A nanobody against bacterial cytidine deaminase

The surface of bacterial cytidine deaminase covered here is a face of its N-terminal helix, together with the strands and loops beside it. The helix mixes lysines and glutamates with isoleucines, so charged and nonpolar groups lie close together.

Target sequence: MNIEKLIKIAIENLKNSYSPYSKFKVSAVLETKEGELYTGVNIENASYPAGICAERVAIFKAISEGKKDFKRLVLIAEANNKLKIAYPCGICRQVLNEFKTNNFEIIVASSINNYKIYNIDELLPYSFGSKDMED

Starting binder, a nanobody of 115 residues: QVQLQESGGGLVQAGGSLRLSCAVSGITVSDITAYWYRQAPGKQRELVAIIFDNGSTQYADSAKGRFTISRDNTKNTVYLQMDNLKPEDTAVYYCNAFYDYREYWGQGTQVTVSS

A model of the two together, with the target as the first chain:
């Protein structure tokens, strides 16, 4: 599926965000290497530590179905009725790092024709990861 | 069944104005994000303007300040008002909608801007 269509899916799902406290909606679309799609939106909680980011919702849905080979993750946000680029927060960058594969692209978009593409190592340099747990 | 039908294209002199219409059937226009694309001969199709389901808009750089996307919920129609037209705006203009993970296209309407 092309990037433009993934962004259109992410835009369509923004309305499903549960963000009554910040009014900052985030939507994620995760594509597996087999072409399967898993969507997520941010889900806030009155106890902020109990909330969850859009990208973690999408990744955890995929993992729960036994899918671990990821091709692309698209992120888009909306605030004040405008689409905006949202970078993953630090916790989400660590989660993405746990499941990184070669050529896993992180796409942050503000429109179907305005987006940036990153590798997770660009977003989380010198990361702590699974290699650091090996004997 | 979702269908899109464009109208309002034609021949216009440079500096003139034209309003394109995209009649939407099968879904309420306020429930979708609608797009205008254009394709000039020998060129790739390019985005011109977006109107989101919440009513906000975005424009390609080539369209900013000259083109206005809008909608009329009572007529279930999306519009593209094109002002100060230039010969480089000559293209087939396509209406596009995205709903329920499906993409819908109109047939296109020709806009020709003469010098």
């Amino acid at each position: 599926m092309n990037i433009e269509k993934l962004i259109k899916i992410a835009i369509e799902n923004l309305k499903n965000s549960y963000s009554p406290y910040s009014k900052f909606k985030v939507s994620a679309v995760l594509e597996t290497k087999e072409g399967e799609l898993y969507t997520g939106v941010n889900i806030e909680n009155a106890s902020y530590p109990a909330g969850i980011c859009a990208e973690r919702v999408a990744i955890f849905k995929a993992i729960s179905e036994g899918k671990k080979d990821f091709k692309r993750l698209v992120l888009i946000a909306e605030a004040n009725n405008k689409l905006k680029i949202a970078y993953p927060c630090g916790i989400c960058r660590q989660v993405l790092n746990e499941f990184k594969t070669n050529n896993f692209e992180i796409i942050v978009a503000s429109s179907i024709n305005n987006y940036k593409i990153y590798n997770i190592d660009e977003l989380l340099p010198y990361s702590f990861g699974s290699k650091d747990m090996e004997d | 069944q979702v269908q899109l039908q464009e109208s309002g294209g034609g021949l216009v002199q440079a500096g003139g104005s034209l309003r394109l219409s995209c009649a939407v059937s099968g879904i309420t226009v306020s429930d979708i994000t609608a797009y205008w694309y254009r394709q000039a001969p020998g060129k790739q199709r390019e985005l011109v303007a977006i109107i989101f389901d919440n009513g906000s808009t975005q424009y390609a750089d080539s369209a900013k300040g000259r083109f206005t996307i809008s909608r009329d919920n009572t007529k279930n129609t999306v519009y593209l008002q094109m002002d100060n037209l230039k010969p480089e705006d000559t293209a087939v203009y396509y209406c596009n909608a995205f709903y329920d993970y499906r993409e819908y296209w109109g047939q296109g309407t020709q806009v020709t801007v003469s010098s």

Residues are numbered sequentially along each chain, without an antibody numbering scheme, and every change is made in the binder. All structures are models, and the effects on binding are predicted from them rather than measured. Each design is built from the running best and compared with it.

The first change is Y35H, in CDR1, where the tyrosine lies against the target's K8 and I112. It is predicted to be severely damaging. The model cannot place the variant on the target with confidence, so no new contacts can be described. The smaller, more polar histidine is probably a poor cover for an isoleucine and a lysine's hydrocarbon stem.

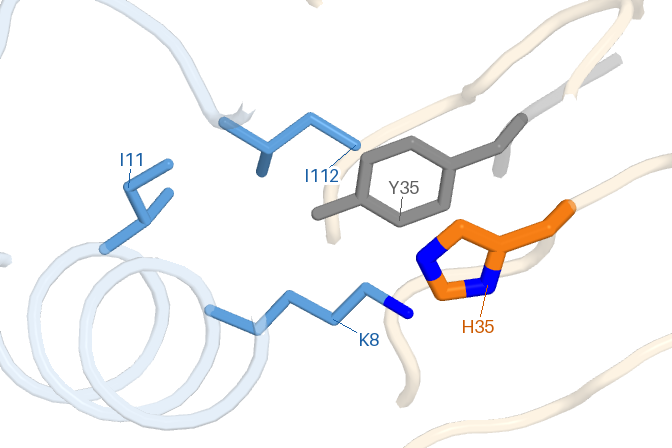
Y35H with the target's K8, I11 and I112; in close-ups the old side chain is gray, the new one orange and target residues blue. In every panel, a dashed line is a polar contact in that particular model; the discussion ignores those that don't recur across predictions.

F52L replaces a CDR2 phenylalanine that rests on the target's I11 and L83. Computed binding goes up, and this becomes the running best. Leucine keeps both partners, while the binder's T33, D53 and S56 gain contacts with the target's I11, K15 and E78, respectively. A less bulky hydrophobic group may let its neighbors settle closer.

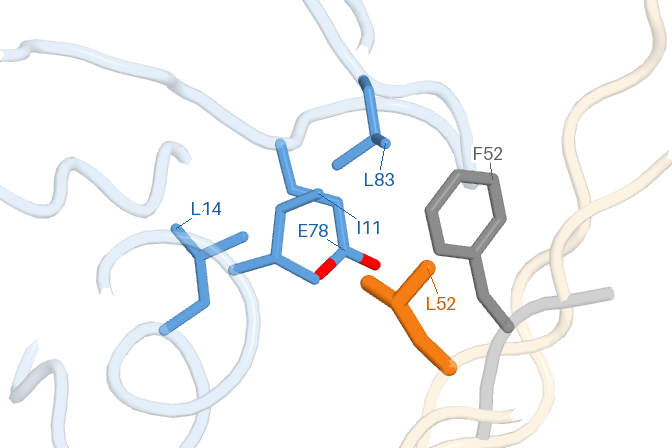
F52L with the target's I11, L14, E78 and L83.

L52H puts histidine in place of that leucine, over the target's I11 and L83. The design comes out far behind in the prediction. No reliable binding arrangement emerges, plausibly because a polar ring finds no hydrogen-bond partner among these aliphatic side chains.

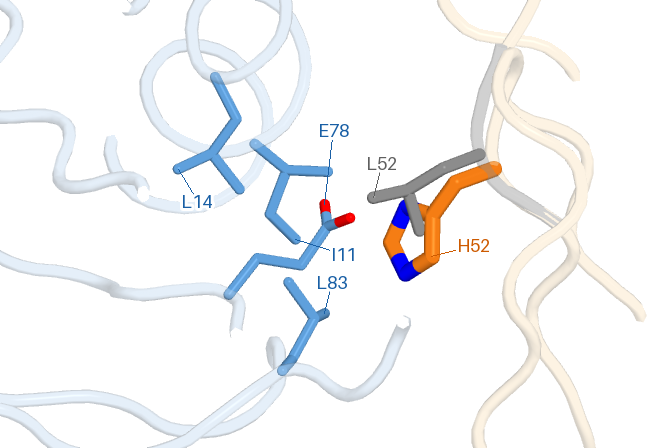
L52H with the target's I11, L14, E78 and L83.

S56R alters a CDR2 serine that hydrogen-bonds to the target's E78 and N81. Computed binding goes down sharply. Arginine forms a salt bridge with E78 and keeps the bond to N81, but the binder's L52 loses the target's I11 and L83, and its D53 loses K15. Accommodating the long side chain seems to cost more than the ion pair returns.

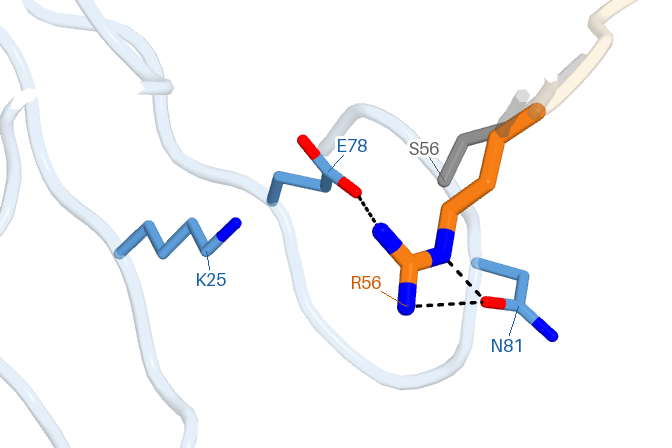
S56R with the target's K25, E78 and N81.

Y35E returns to the tyrosine covering the target's K8 and I112. The change is predicted to be highly damaging. Glutamate pairs with K8, but the binder shifts: its I50 and L52 move onto the target's I112, its Y37 loses K8 and I112, and its T33 leaves I11. As with histidine, the likely problem is the loss of a broad aromatic surface.

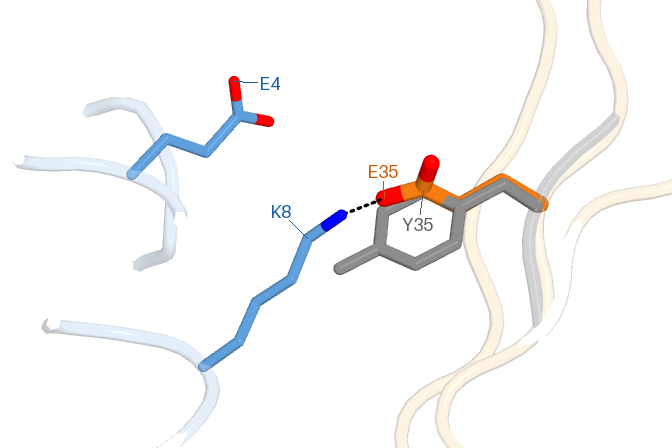
Y35E with the target's E4 and K8, the old binder laid onto the new pose.

N54G+F98W changes two loops. In CDR2, N54 hydrogen-bonds to the target's E78; in CDR3, F98 sits against the target's K8 and I9. The pair comes out far behind in the prediction. Tryptophan additionally reaches the target's E12, but glycine holds no lasting contact, and the binder's S56 loses its bond to the target's N81. Either change, or both, could be responsible.

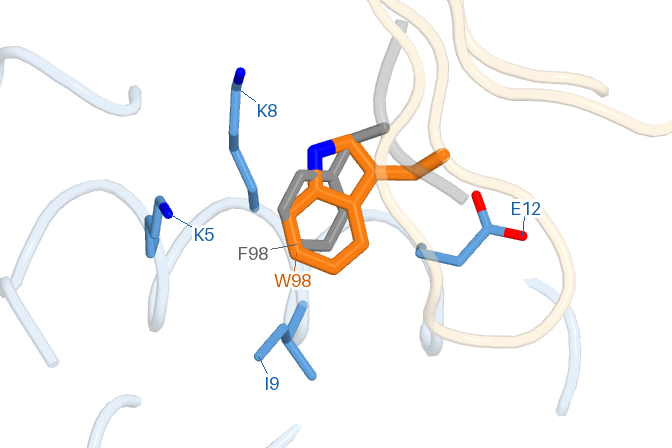
F98W with the target's K5, K8, I9 and E12.

Y99R replaces a CDR3 tyrosine that only grazes the target's E12. It is predicted to be advantageous and joins F52L in the running best. Arginine also just brushes E12, the binder's D100 now lies near that like-charged glutamate, and its D53 loses contact with the target's K15. These contacts do not explain the gain, although added positive charge might offset the nearby carboxylates.

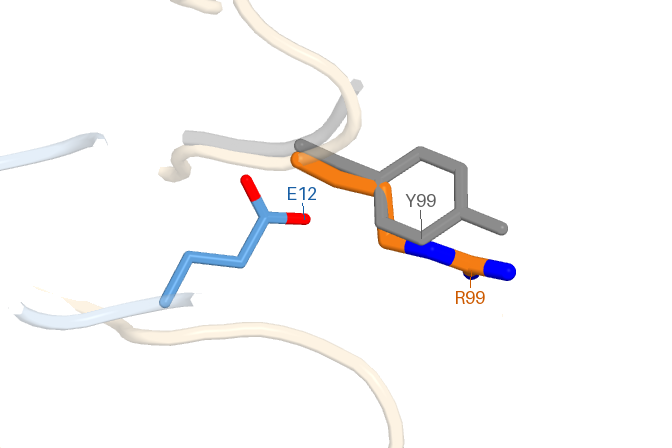
Y99R with the target's E12.

S56D exchanges the serine bonded to the target's E78 and N81 for aspartate. Computed binding stays about level, and serine is retained. Aspartate still touches N81, but lacks the hydrogen bonds and sits near the like charge of E78. This suggests that the serine's bonds contribute little overall.

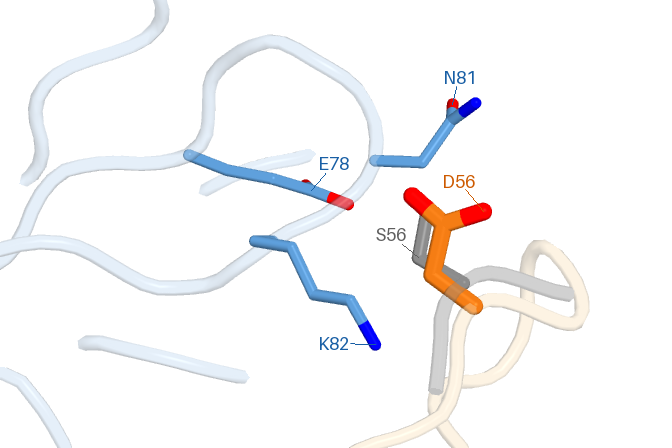
S56D with the target's E78, N81 and K82.

Y101S removes a CDR3 ring that lies against the target's I9 and L37. The change is predicted to be tolerated, with no gain, and is not kept. Serine still touches I9, and its backbone hydrogen-bonds to the target's K5. Either the ring is dispensable or the new bond compensates for it.

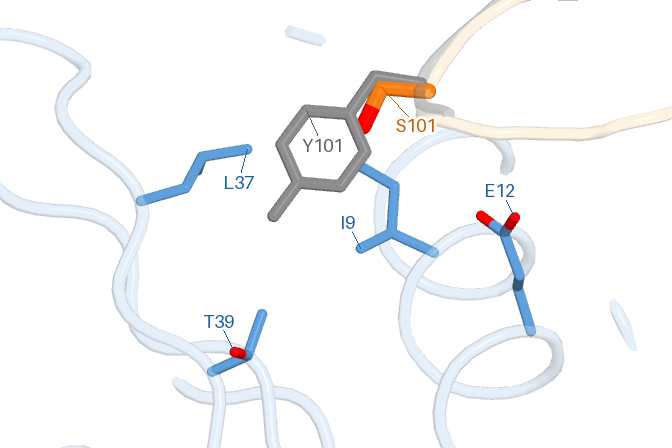
Y101S with the target's I9, E12, L37 and T39.

F98W now appears alone, replacing a phenylalanine nestled among the target's K5, K8, I9 and E12. Computed binding goes down. Tryptophan keeps all these partners and adds a hydrogen bond to E12, so the contacts offer no clear explanation. The larger ring may fit the helix less well, which could also account for some of the loss with N54G+F98W.

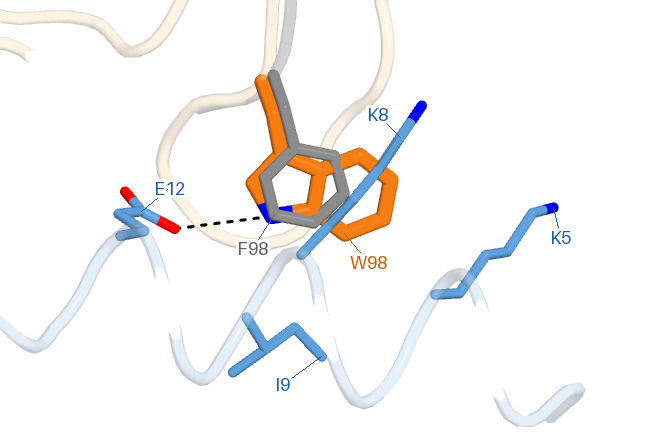
F98W with the target's K5, K8, I9 and E12.

T57D changes a CDR2 threonine that scarcely reaches the target's N81 and K82. The prediction is essentially unchanged, and threonine stays. Aspartate is just as peripheral and forms no salt bridge with K82, so it probably remains mostly in solvent.

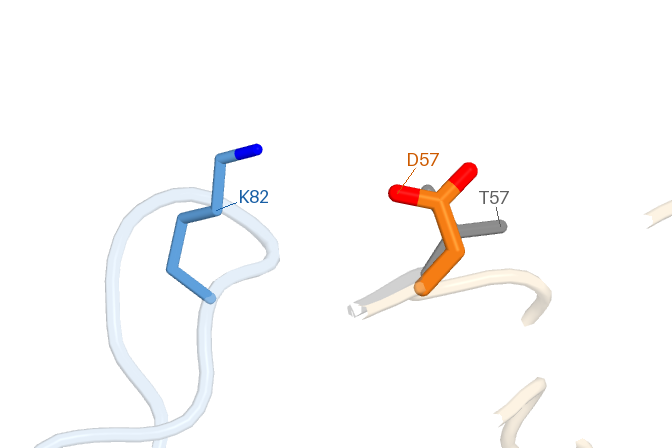
T57D with the target's K82.

N96D puts a charge on the CDR3 residue that hydrogen-bonds to the target's K8. It comes out neither ahead nor behind in the prediction and is not carried forward. The hydrogen bond becomes a salt bridge, but the binder's E103 already pairs with K8 in the starting design. The cost of stripping water from another carboxylate may cancel the added attraction.

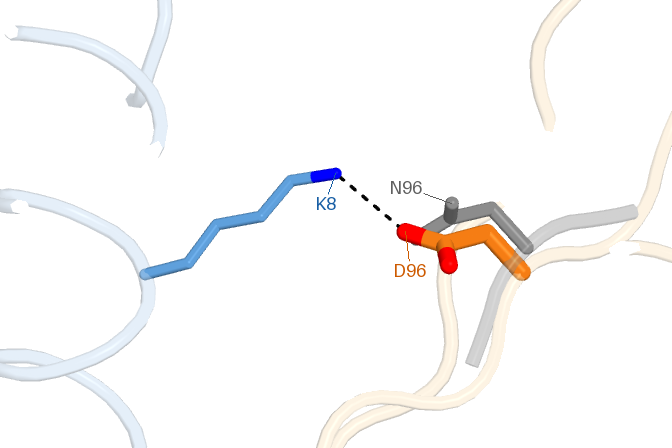
N96D with the target's K8.

S56V places a nonpolar group where serine bonds to the target's E78 and N81. The design comes out ahead in the prediction and becomes the running best. Valine nestles against E78, N81 and K82, and the binder's Q58 gains a hydrogen bond to the target's S111. Taken with the arginine and aspartate results, this suggests that compact packing against these polar residues matters more than complementing their charges.

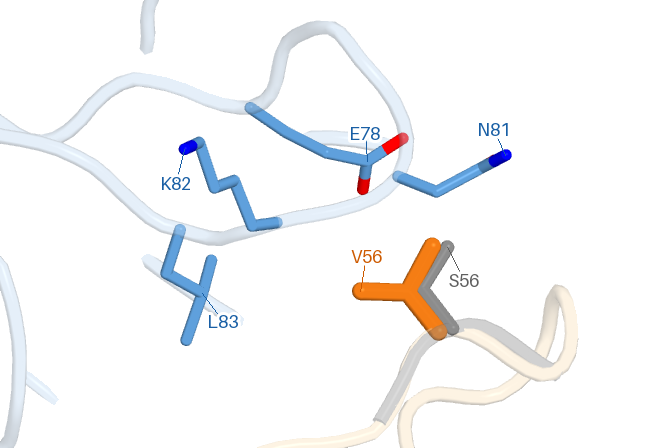
S56V with the target's E78, N81, K82 and L83.

F98D substitutes aspartate for the ring among the target's K5, K8, I9 and E12. The change is predicted to be severely damaging. The model finds no dependable placement for the binder. Despite the nearby lysines, a short carboxylate would presumably leave I9 uncovered and be repelled by E12.

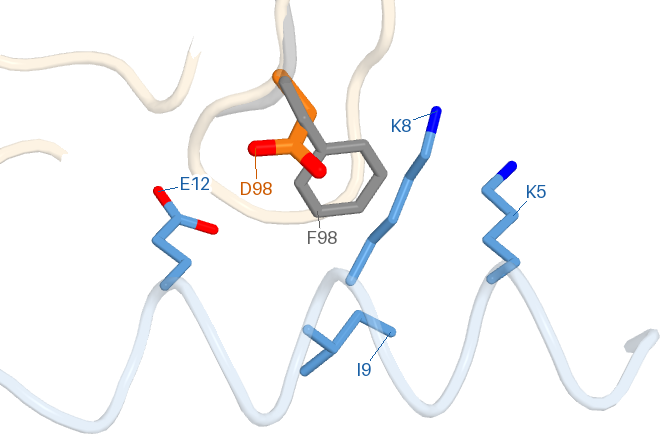
F98D, laid onto the earlier design's pose, with the target's K5, K8, I9 and E12.

D53Q+Q58S changes two CDR2 residues. D53 makes only glancing contact with the target's K15, while Q58 hydrogen-bonds to the target's S111 and the backbone of S110. Computed binding goes up, and both changes enter the running best. Q53 lies against K15, S58 gives up the hydrogen bonds and only skims the target, and the backbone of the binder's Y101 bonds to the target's K5. Longer reach at 53 or less crowding at 58 might help, but neither change is tested alone.

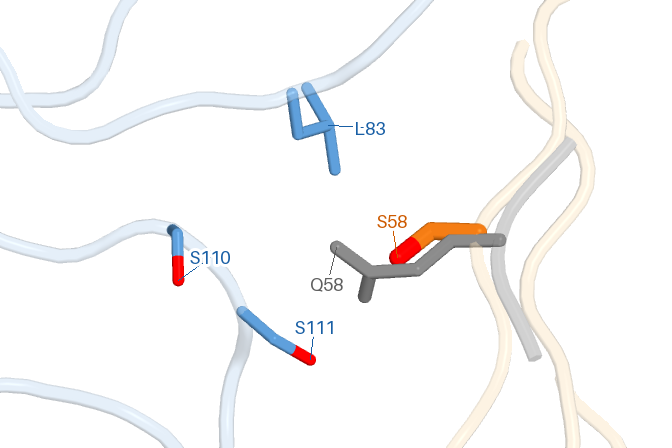
Q58S with the target's L83, S110 and S111.

L52A shortens the leucine resting on the target's I11 and L83. The design comes out behind in the prediction, so leucine stays. Alanine hardly reaches I11, and although the binder's V56 now touches L83, its F98 loses the target's E12. A methyl group is probably too small to fill this hydrophobic site.

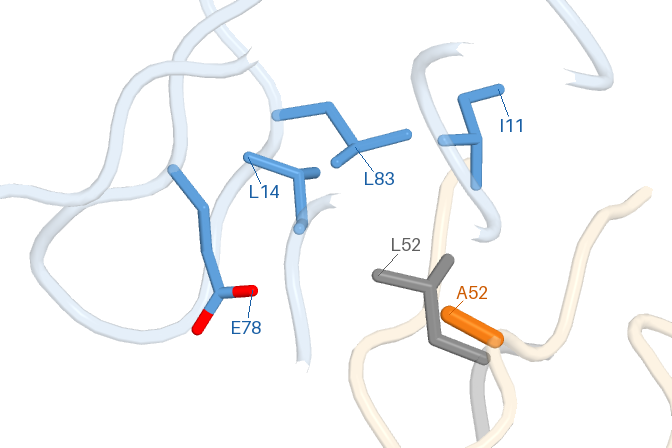
L52A with the target's I11, L14, E78 and L83.

The best design overall carries F52L+D53Q+S56V+Q58S+Y99R. It comes out far ahead of the starting binder in the prediction, with a confidently modelled interface.

Final sequence: QVQLQESGGGLVQAGGSLRLSCAVSGITVSDITAYWYRQAPGKQRELVAIILQNGVTSYADSAKGRFTISRDNTKNTVYLQMDNLKPEDTAVYYCNAFRDYREYWGQGTQVTVSS

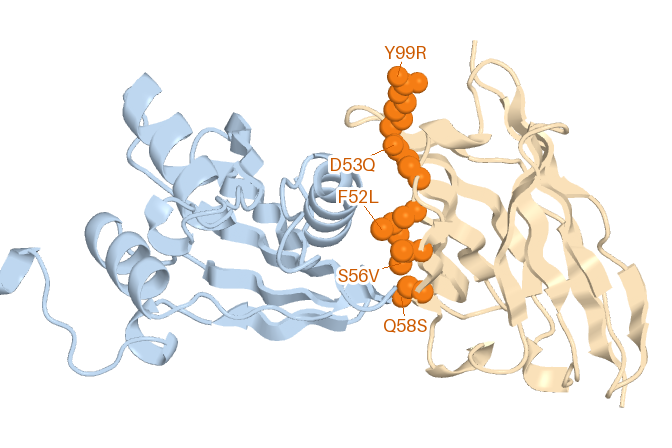
The final complex, target pale blue and binder pale orange, with side chains that differ from the start as orange spheres.

On this target, the predictions favor well-fitted nonpolar cover at three binder positions: tyrosine at 35 over the target's K8 and I112, leucine at 52 over I11 and L83, and phenylalanine at 98 along the helix from K5 to E12. Around these, the binder's Y37, N96 and E103 give the target's K8 polar partners, L47 covers the target's I112 and N113, and N54 bonds to the target's E78, though the need for each is not tested in isolation.

At the binder's edge, the predictions favor a compact valine at 56, arginine at 99, and glutamine at 53 together with serine at 58. Positions 57, 96 and 101 tolerate the substitutions tried. They argue against histidine or glutamate at 35, histidine or alanine at 52, arginine at 56, and tryptophan or aspartate at 98. Although the surface is rich in charges, none of the salt bridges introduced improves computed binding, and those that displace hydrophobic packing come with large predicted losses.